The target is SpoIIAA-like, from Cytophagales.

Target sequence: MNSPVNRLFLENAVGRVEEDVHGFIRLQYHPGPRNSNSWQALMQHAKELLARQGRGLMLIDQQRMAPFKPAEQTWLLEQWLPSAIVDGGYRYGAILQAHDVFARLAMDTVRTQARDLHLTYRYFTDEAAAVAWLLAQYKA

Starting minibinder sequence: SEPDLFKVYQAIVKVGKKYKGQPEAGEKAFKKESKKIKENPKFKKAFDKNLPELKETFFQYFQ

In silico complex, binder last:
């Protein structure tokens, strides 16, 4: 009985993060409200995987994600994103857009306020296009 | 439309941020901003269609 040892990964009630075999970090949000400790643990692991992989590429699957609350937006902007860039080498994020319009609105507020960070977000509705865009950034 | 809703959302978030921790003043400000939003028919349509979610977004600043 073989375990798929593809990776270092973390899954909890908030989501799953793993290194994708194509050489980017995949973060997938589960539906529903988020416990802050579990979310921060997930995001800490995402930063560790970014640092280990070293390419600065992340696919963020927000399709089933509940909207970010104000406190979550603040934590992303003031705590996680700066450290993910500096310590994790985070550079390009491809976002699979949420189905929930308010989740999209909250995420766009974060993206707009993150515009001065050394990080590029791009929205997609098609995963294959998102992956192609991410992989193109590294070999440029 | 979603661009109209985005502008309505931004207005509501701005009020919520300004009155964080001040629920009584914030609710009065929400009512005032809602009336201003409704002066434009496109924004009124987006606001009325999404009122429960806009109120929920606003109230999150008081938690």
């Amino acid at each position: 009985m073989n375990s798929p040892v593809n990776r270092l990964f973390l899954e909890n009630a908030v989501g799953r993060v793993e290194e994708d075999v194509h050489g980017f970090i995949r973060l997938q949000y589960h539906p529903g409200p988020r416990n802050s400790n579990s979310w921060q643990a997930l995001m800490q692991h995402a930063k560790e995987l970014l640092a280990r992989q070293g390419r600065g590429l992340m696919l963020i699957d927000q399709q089933r994600m509940a909207p970010f609350k104000p406190a979550e937006q603040t934590w992303l902007l003031e705590q996680w994103l700066p450290s993910a860039i500096v310590d994790g080498g985070y550079r390009y994020g491809a976002i699979l857009q949420a189905h929930d319009v308010f989740a999209r609105l909250a995420m766009d507020t974060v993206r707009t306020q993150a515009r001065d960070l050394h990080l590029t977000y791009r929205y997609f509705t098609d995963e294959a296009a998102a992956v192609a865009w991410l992989l193109a950034q590294y070999k440029a | 439309s979603e661009p109209d809703l985005f502008k309505v959302y931004q207005a509501i978030v701005k009020v919520g941020k300004k009155y964080k921790g001040q629920p009584e003043a914030g609710e009065k400000a929400f009512k005032k901003e809602s009336k201003k939003i409704k002066e434009n028919p496109k924004f009124k349509k987006a606001f009325d269609k999404n009122l429960p979610e806009l109120k929920e977004t606003f109230f999150q600043y008081f938690q």

All structures and binding changes here are computed rather than measured, and reflect how a structure prediction model rates each variant's interface.

What does Y9->A do in the binder's first helix?

It brings a large predicted loss, so the starting design remains the current lead. Y9 rests against the target's F102 and L105, and with alanine there the binder cannot be placed reliably. The aromatic ring probably covers this hydrophobic patch in a way that a methyl group cannot.

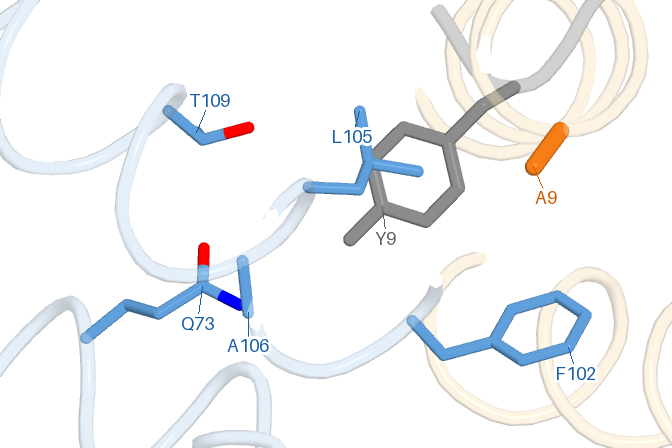
Y9->A is shown with the old side chain in gray, the new one in orange, and target residues Q73, F102, L105, A106 and T109 in blue. Dashes in these pictures mark polar contacts in a single prediction; the discussion ignores those that don't recur across predictions.

How does Y9->F fare at the same position?

It ranks far lower than the current lead, and its placement on the target is uncertain. Phenylalanine keeps the ring that meets the target's F102 and L105 and lacks only the hydroxyl. That group therefore seems to matter, although these nonpolar contacts do not explain why.

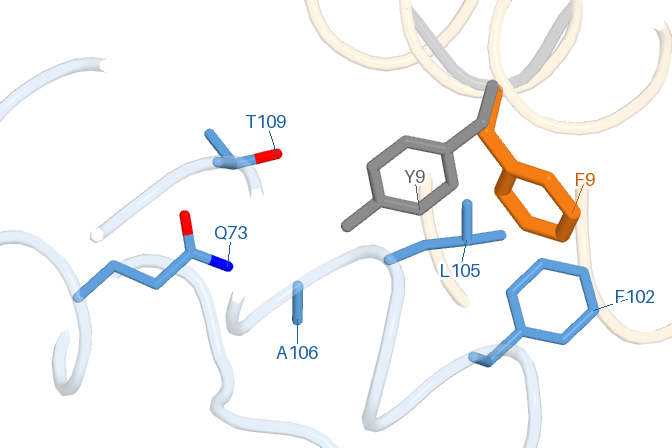
Y9->F is laid onto the earlier design's pose, beside target residues Q73, F102, L105, A106 and T109.

What happens with F6->K, also in the first helix?

The result is a large predicted gain, and this variant becomes the current lead. Like phenylalanine, lysine lies against the target's L105, but it also forms a salt bridge with the target's D108. A hydrocarbon stem with a charged tip appears well suited to a spot where hydrophobic surface borders an acid.

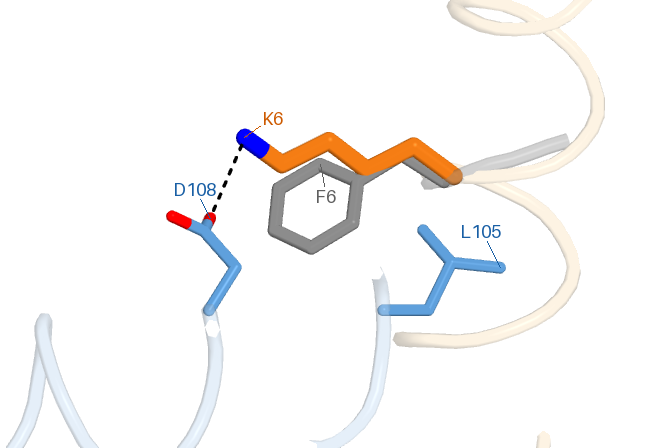
F6->K is shown with target residues L105 and D108.

What is the effect of T57->I in the binder's third helix?

Predicted binding is about the same, and the substitution is not kept. Threonine only grazes the target's F102, whereas isoleucine sits against it. Closer hydrophobic contact here is apparently not enough to move the ranking.

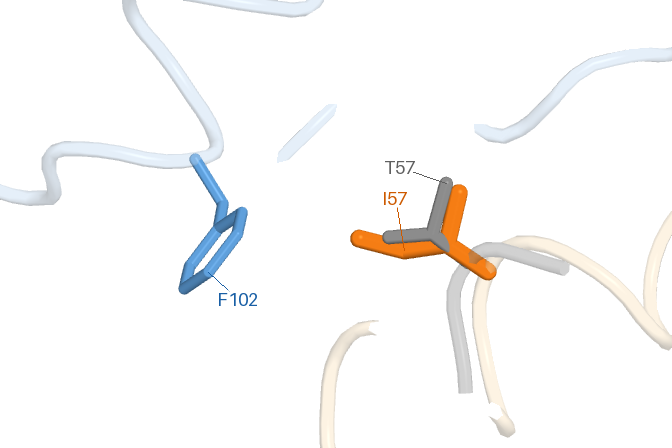
T57->I is shown with target residue F102.

How does the binder respond to E2->D, near its N-terminus?

It becomes a far poorer predicted binder, so E2 stays. The glutamate touches the target's V101 and forms a salt bridge with its R104, while the aspartate variant has no dependable modelled position. The charge is unchanged, which suggests that glutamate's extra methylene provides necessary reach.

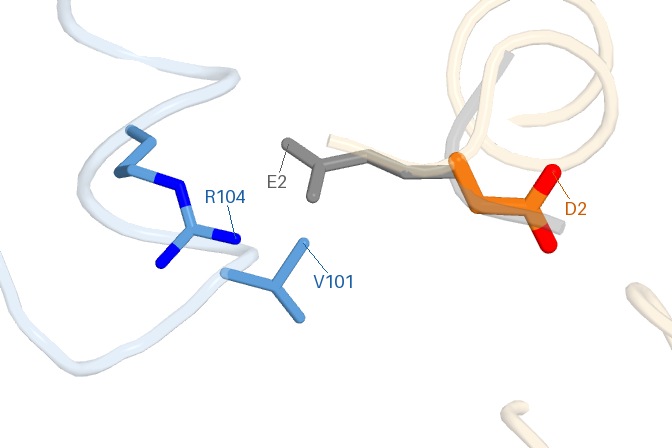
E2->D is laid onto the earlier design's pose, beside target residues V101 and R104.

What comes of reversing a charge in the third helix with E53->R?

This variant ranks far higher and takes over as the current lead, carrying K6 with it. Arginine preserves the contact that glutamate makes with the target's F102 and adds a salt bridge to the target's D100. The predicted gain probably comes from placing a complementary charge near that acid instead of a like one.

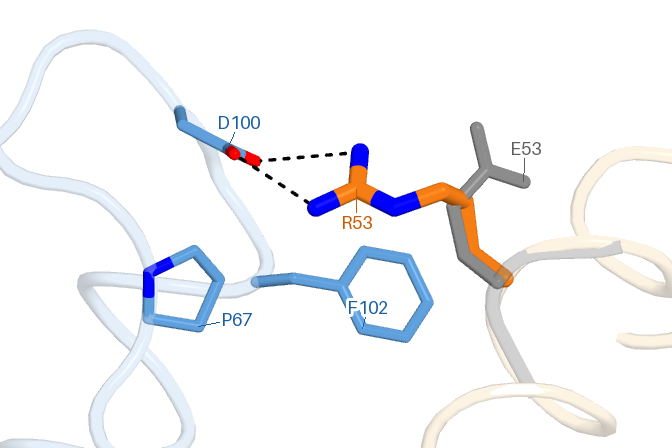
E53->R is shown with target residues P67, D100 and F102.

With K6 and R53 in the binder, what does Y9->F do?

It again gives a large predicted loss and is set aside. Tyrosine meets the target's F102 and L105 in the current lead, but the phenylalanine variant yields no trustworthy arrangement of the complex. The added salt bridges do not appear to compensate for the missing hydroxyl.

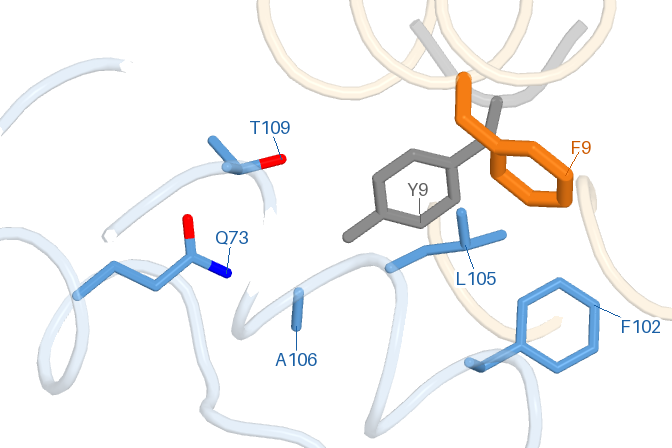
Y9->F is shown with target residues Q73, F102, L105, A106 and T109.

And how does Y9->A fare in this background?

It ranks far below the current lead, which keeps Y9. Alanine still touches the target's F102 but no longer its L105. Elsewhere, binder L5 leaves target L105, binder N50 leaves target F102, and binder K6 loses its salt bridge to target D108. The binder's Q10 and T57 now meet the target's L105 and F102, respectively. Removing the ring seems to shift the wider interface into a less favorable fit.

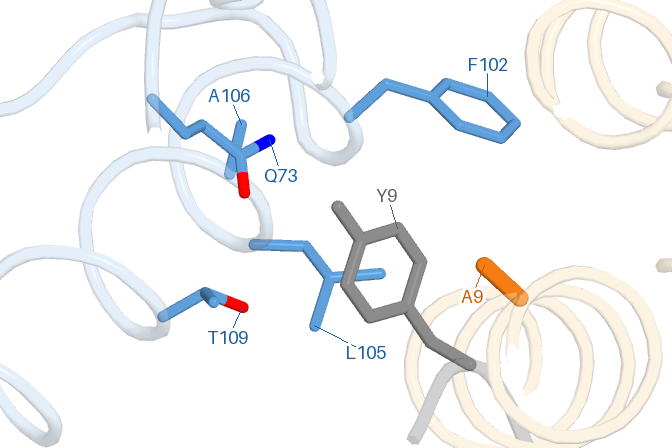
Y9->A is shown with target residues Q73, F102, L105, A106 and T109.

What does E33->V do in the binder's second helix?

The ranking hardly moves, and the current lead stands. Neither glutamate nor valine makes lasting contact with the target, which probably explains why trading a charge for a hydrophobic group matters so little.

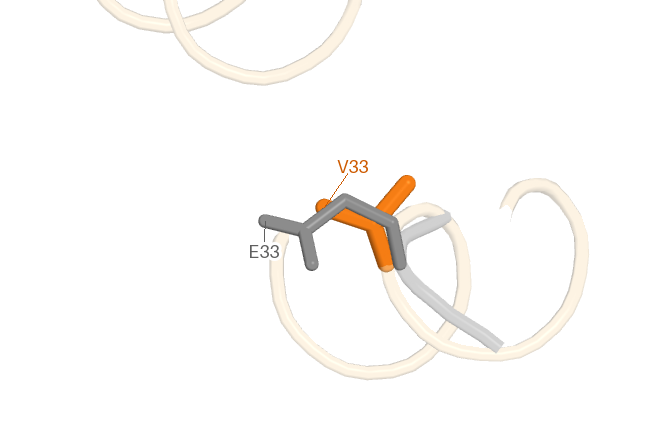
E33->V is shown, with no target residue close enough to be drawn.

Where does the binder substitution R53->V rank?

It ranks far lower, so R53 is retained. Valine maintains contact with the target's F102 but cannot form the salt bridge to its D100, and the neighboring binder residue L54 loses touch with F102. Both glutamate and valine reach that ring from position 53, so arginine's advantage likely lies in its long, positively charged side chain.

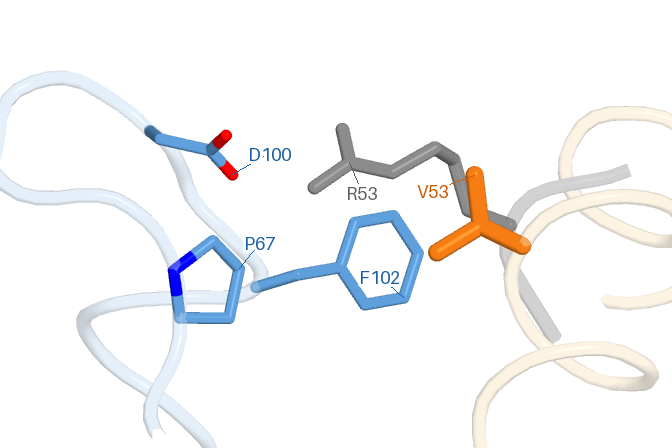
R53->V is shown with target residues P67, D100 and F102.

What happens when Y9->V puts a branched side chain in the first helix?

The variant is a much poorer predicted binder and is not carried forward. Valine holds on to the target's L105 but gives up its F102. Hydrophobic character alone seems insufficient, with valine probably too short to span the patch as tyrosine does.

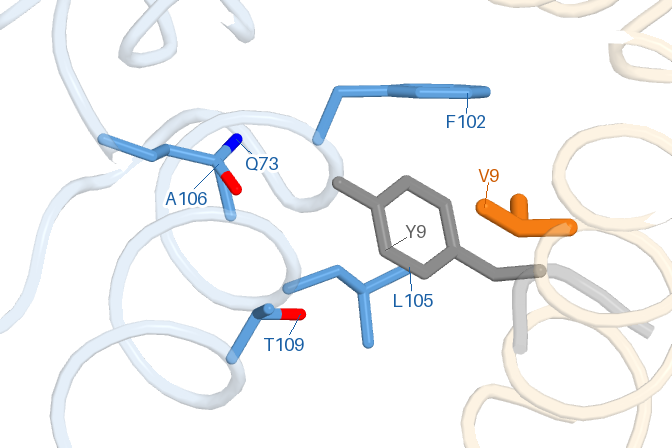
Y9->V is shown with target residues Q73, F102, L105, A106 and T109.

How does E39->K, a charge reversal in the second helix, turn out?

This trial comes out roughly level with the current lead, and E39 stays. Neither side chain engages the target consistently, so the new positive charge presumably has no partner there.

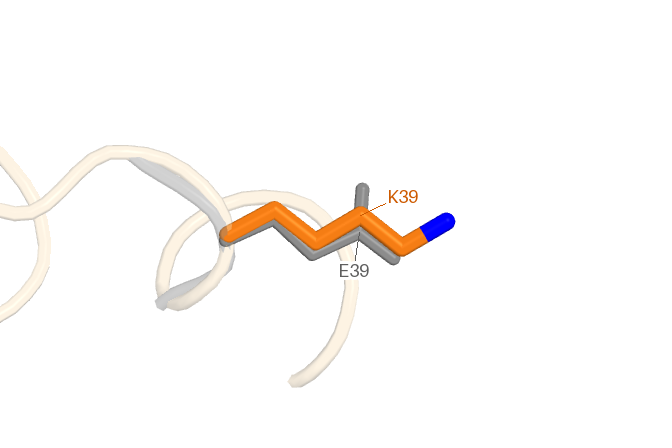
E39->K is shown, with no target residue near enough to appear.

What does Q60->F do near the binder's C-terminus?

It produces a predicted loss and is dropped. Glutamine lies against the target's P70, and phenylalanine touches both that proline and the target's K69. The broader contact does not explain the result, though a polar, flexible side chain may suit this spot better than a rigid ring.

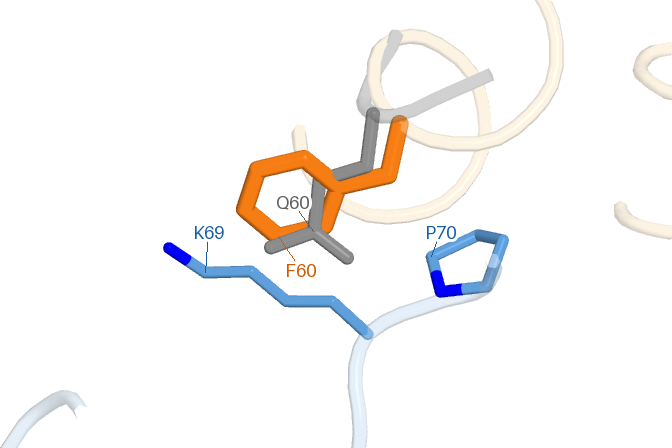
Q60->F is shown with target residues K69 and P70.

What follows from K17->H, farther along the first helix?

There is no appreciable predicted change, and the current lead keeps K17. Lysine only brushes the target's T109 and Q113, while histidine makes no persistent contact. Such glancing interactions appear to contribute little.

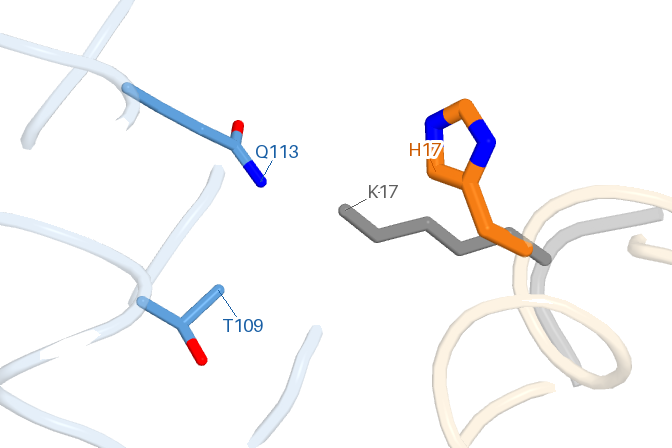
K17->H is shown with target residues T109 and Q113.

How does the binder substitution Q60->Y compare with the current lead?

It ranks lower, leaving Q60 in place. Like phenylalanine, tyrosine adds contact with the target's K69 to the existing one with its P70. Both rings bring a predicted loss, hinting that aromatic bulk is unwelcome here with or without a hydroxyl.

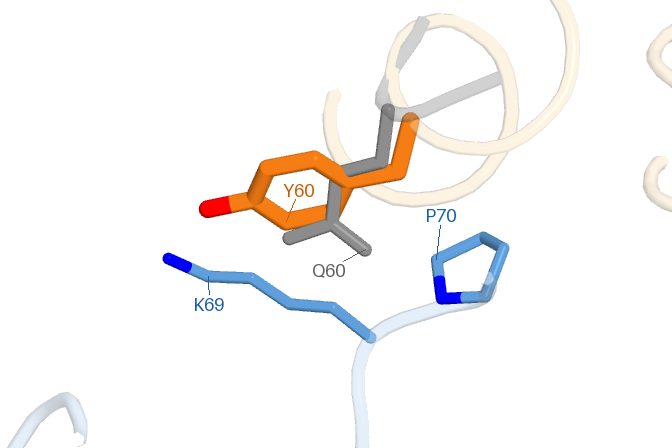
Q60->Y is shown with target residues K69 and P70.

What is the outcome of N50->E in the third helix?

Predicted binding holds about steady, and the substitution is not adopted. Asparagine and glutamate both lean on the target's F102, so this contact seems to tolerate a slightly longer, charged side chain.

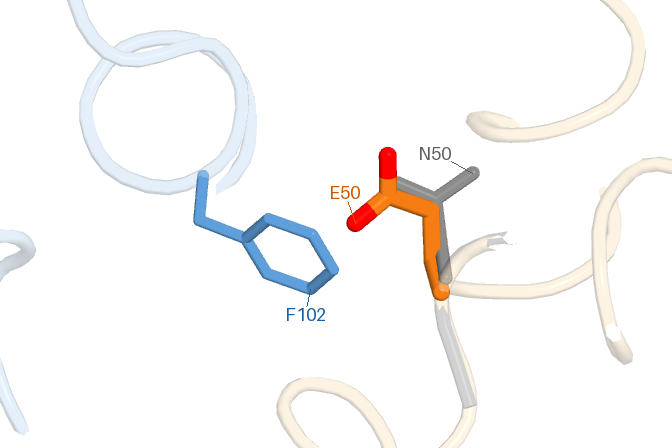
N50->E is shown with target residue F102.

Which design ranks highest overall?

It is the variant carrying F6->K and E53->R, a far better predicted binder than the starting design, with a confidently modelled interface.

Final sequence: SEPDLKKVYQAIVKVGKKYKGQPEAGEKAFKKESKKIKENPKFKKAFDKNLPRLKETFFQYFQ

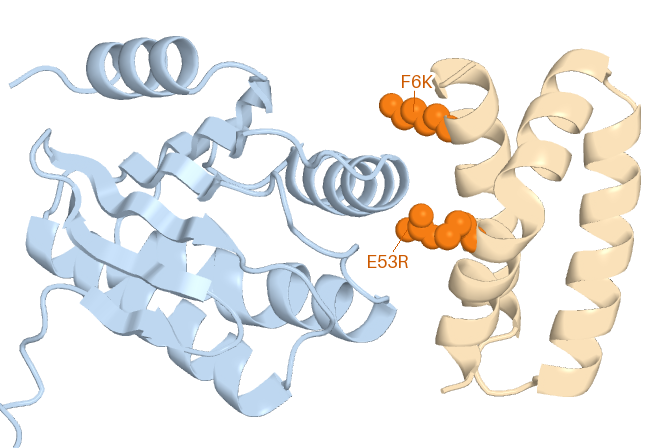
The whole final complex is shown with the target in pale blue, the binder in pale orange, and the side chains that differ from the start as orange spheres.

What does this target want from a binder?

The predictions favor covering the target's hydrophobic V101, F102 and L105 while pairing with the charges around them. In the binder's first helix, that means tyrosine at position 9 across target F102 and L105, glutamate at 2 to reach target R104, and lysine at 6 to meet target D108. In the third helix, it means arginine at 53 beside target D100 and F102.

The binder's L5, N50 and L54 also cover the hydrophobic patch, and its Q60 and Y61 rest on the target's P70. Position 50 accepts glutamate, and position 60 does better with glutamine than with either ring tried. Binder L5, L54 and Y61 are never varied, so their preferences remain untested.

The predictions argue against replacing the binder's Y9, even with phenylalanine, shortening its E2, giving up the positive side chains at 6 and 53, or placing an aromatic ring at 60. The substitutions tried at binder positions 17, 33, 39 and 57 make little difference. In these trials, predicted gains come with complementary charges that preserve existing hydrophobic contact, while extra packing alone brings none.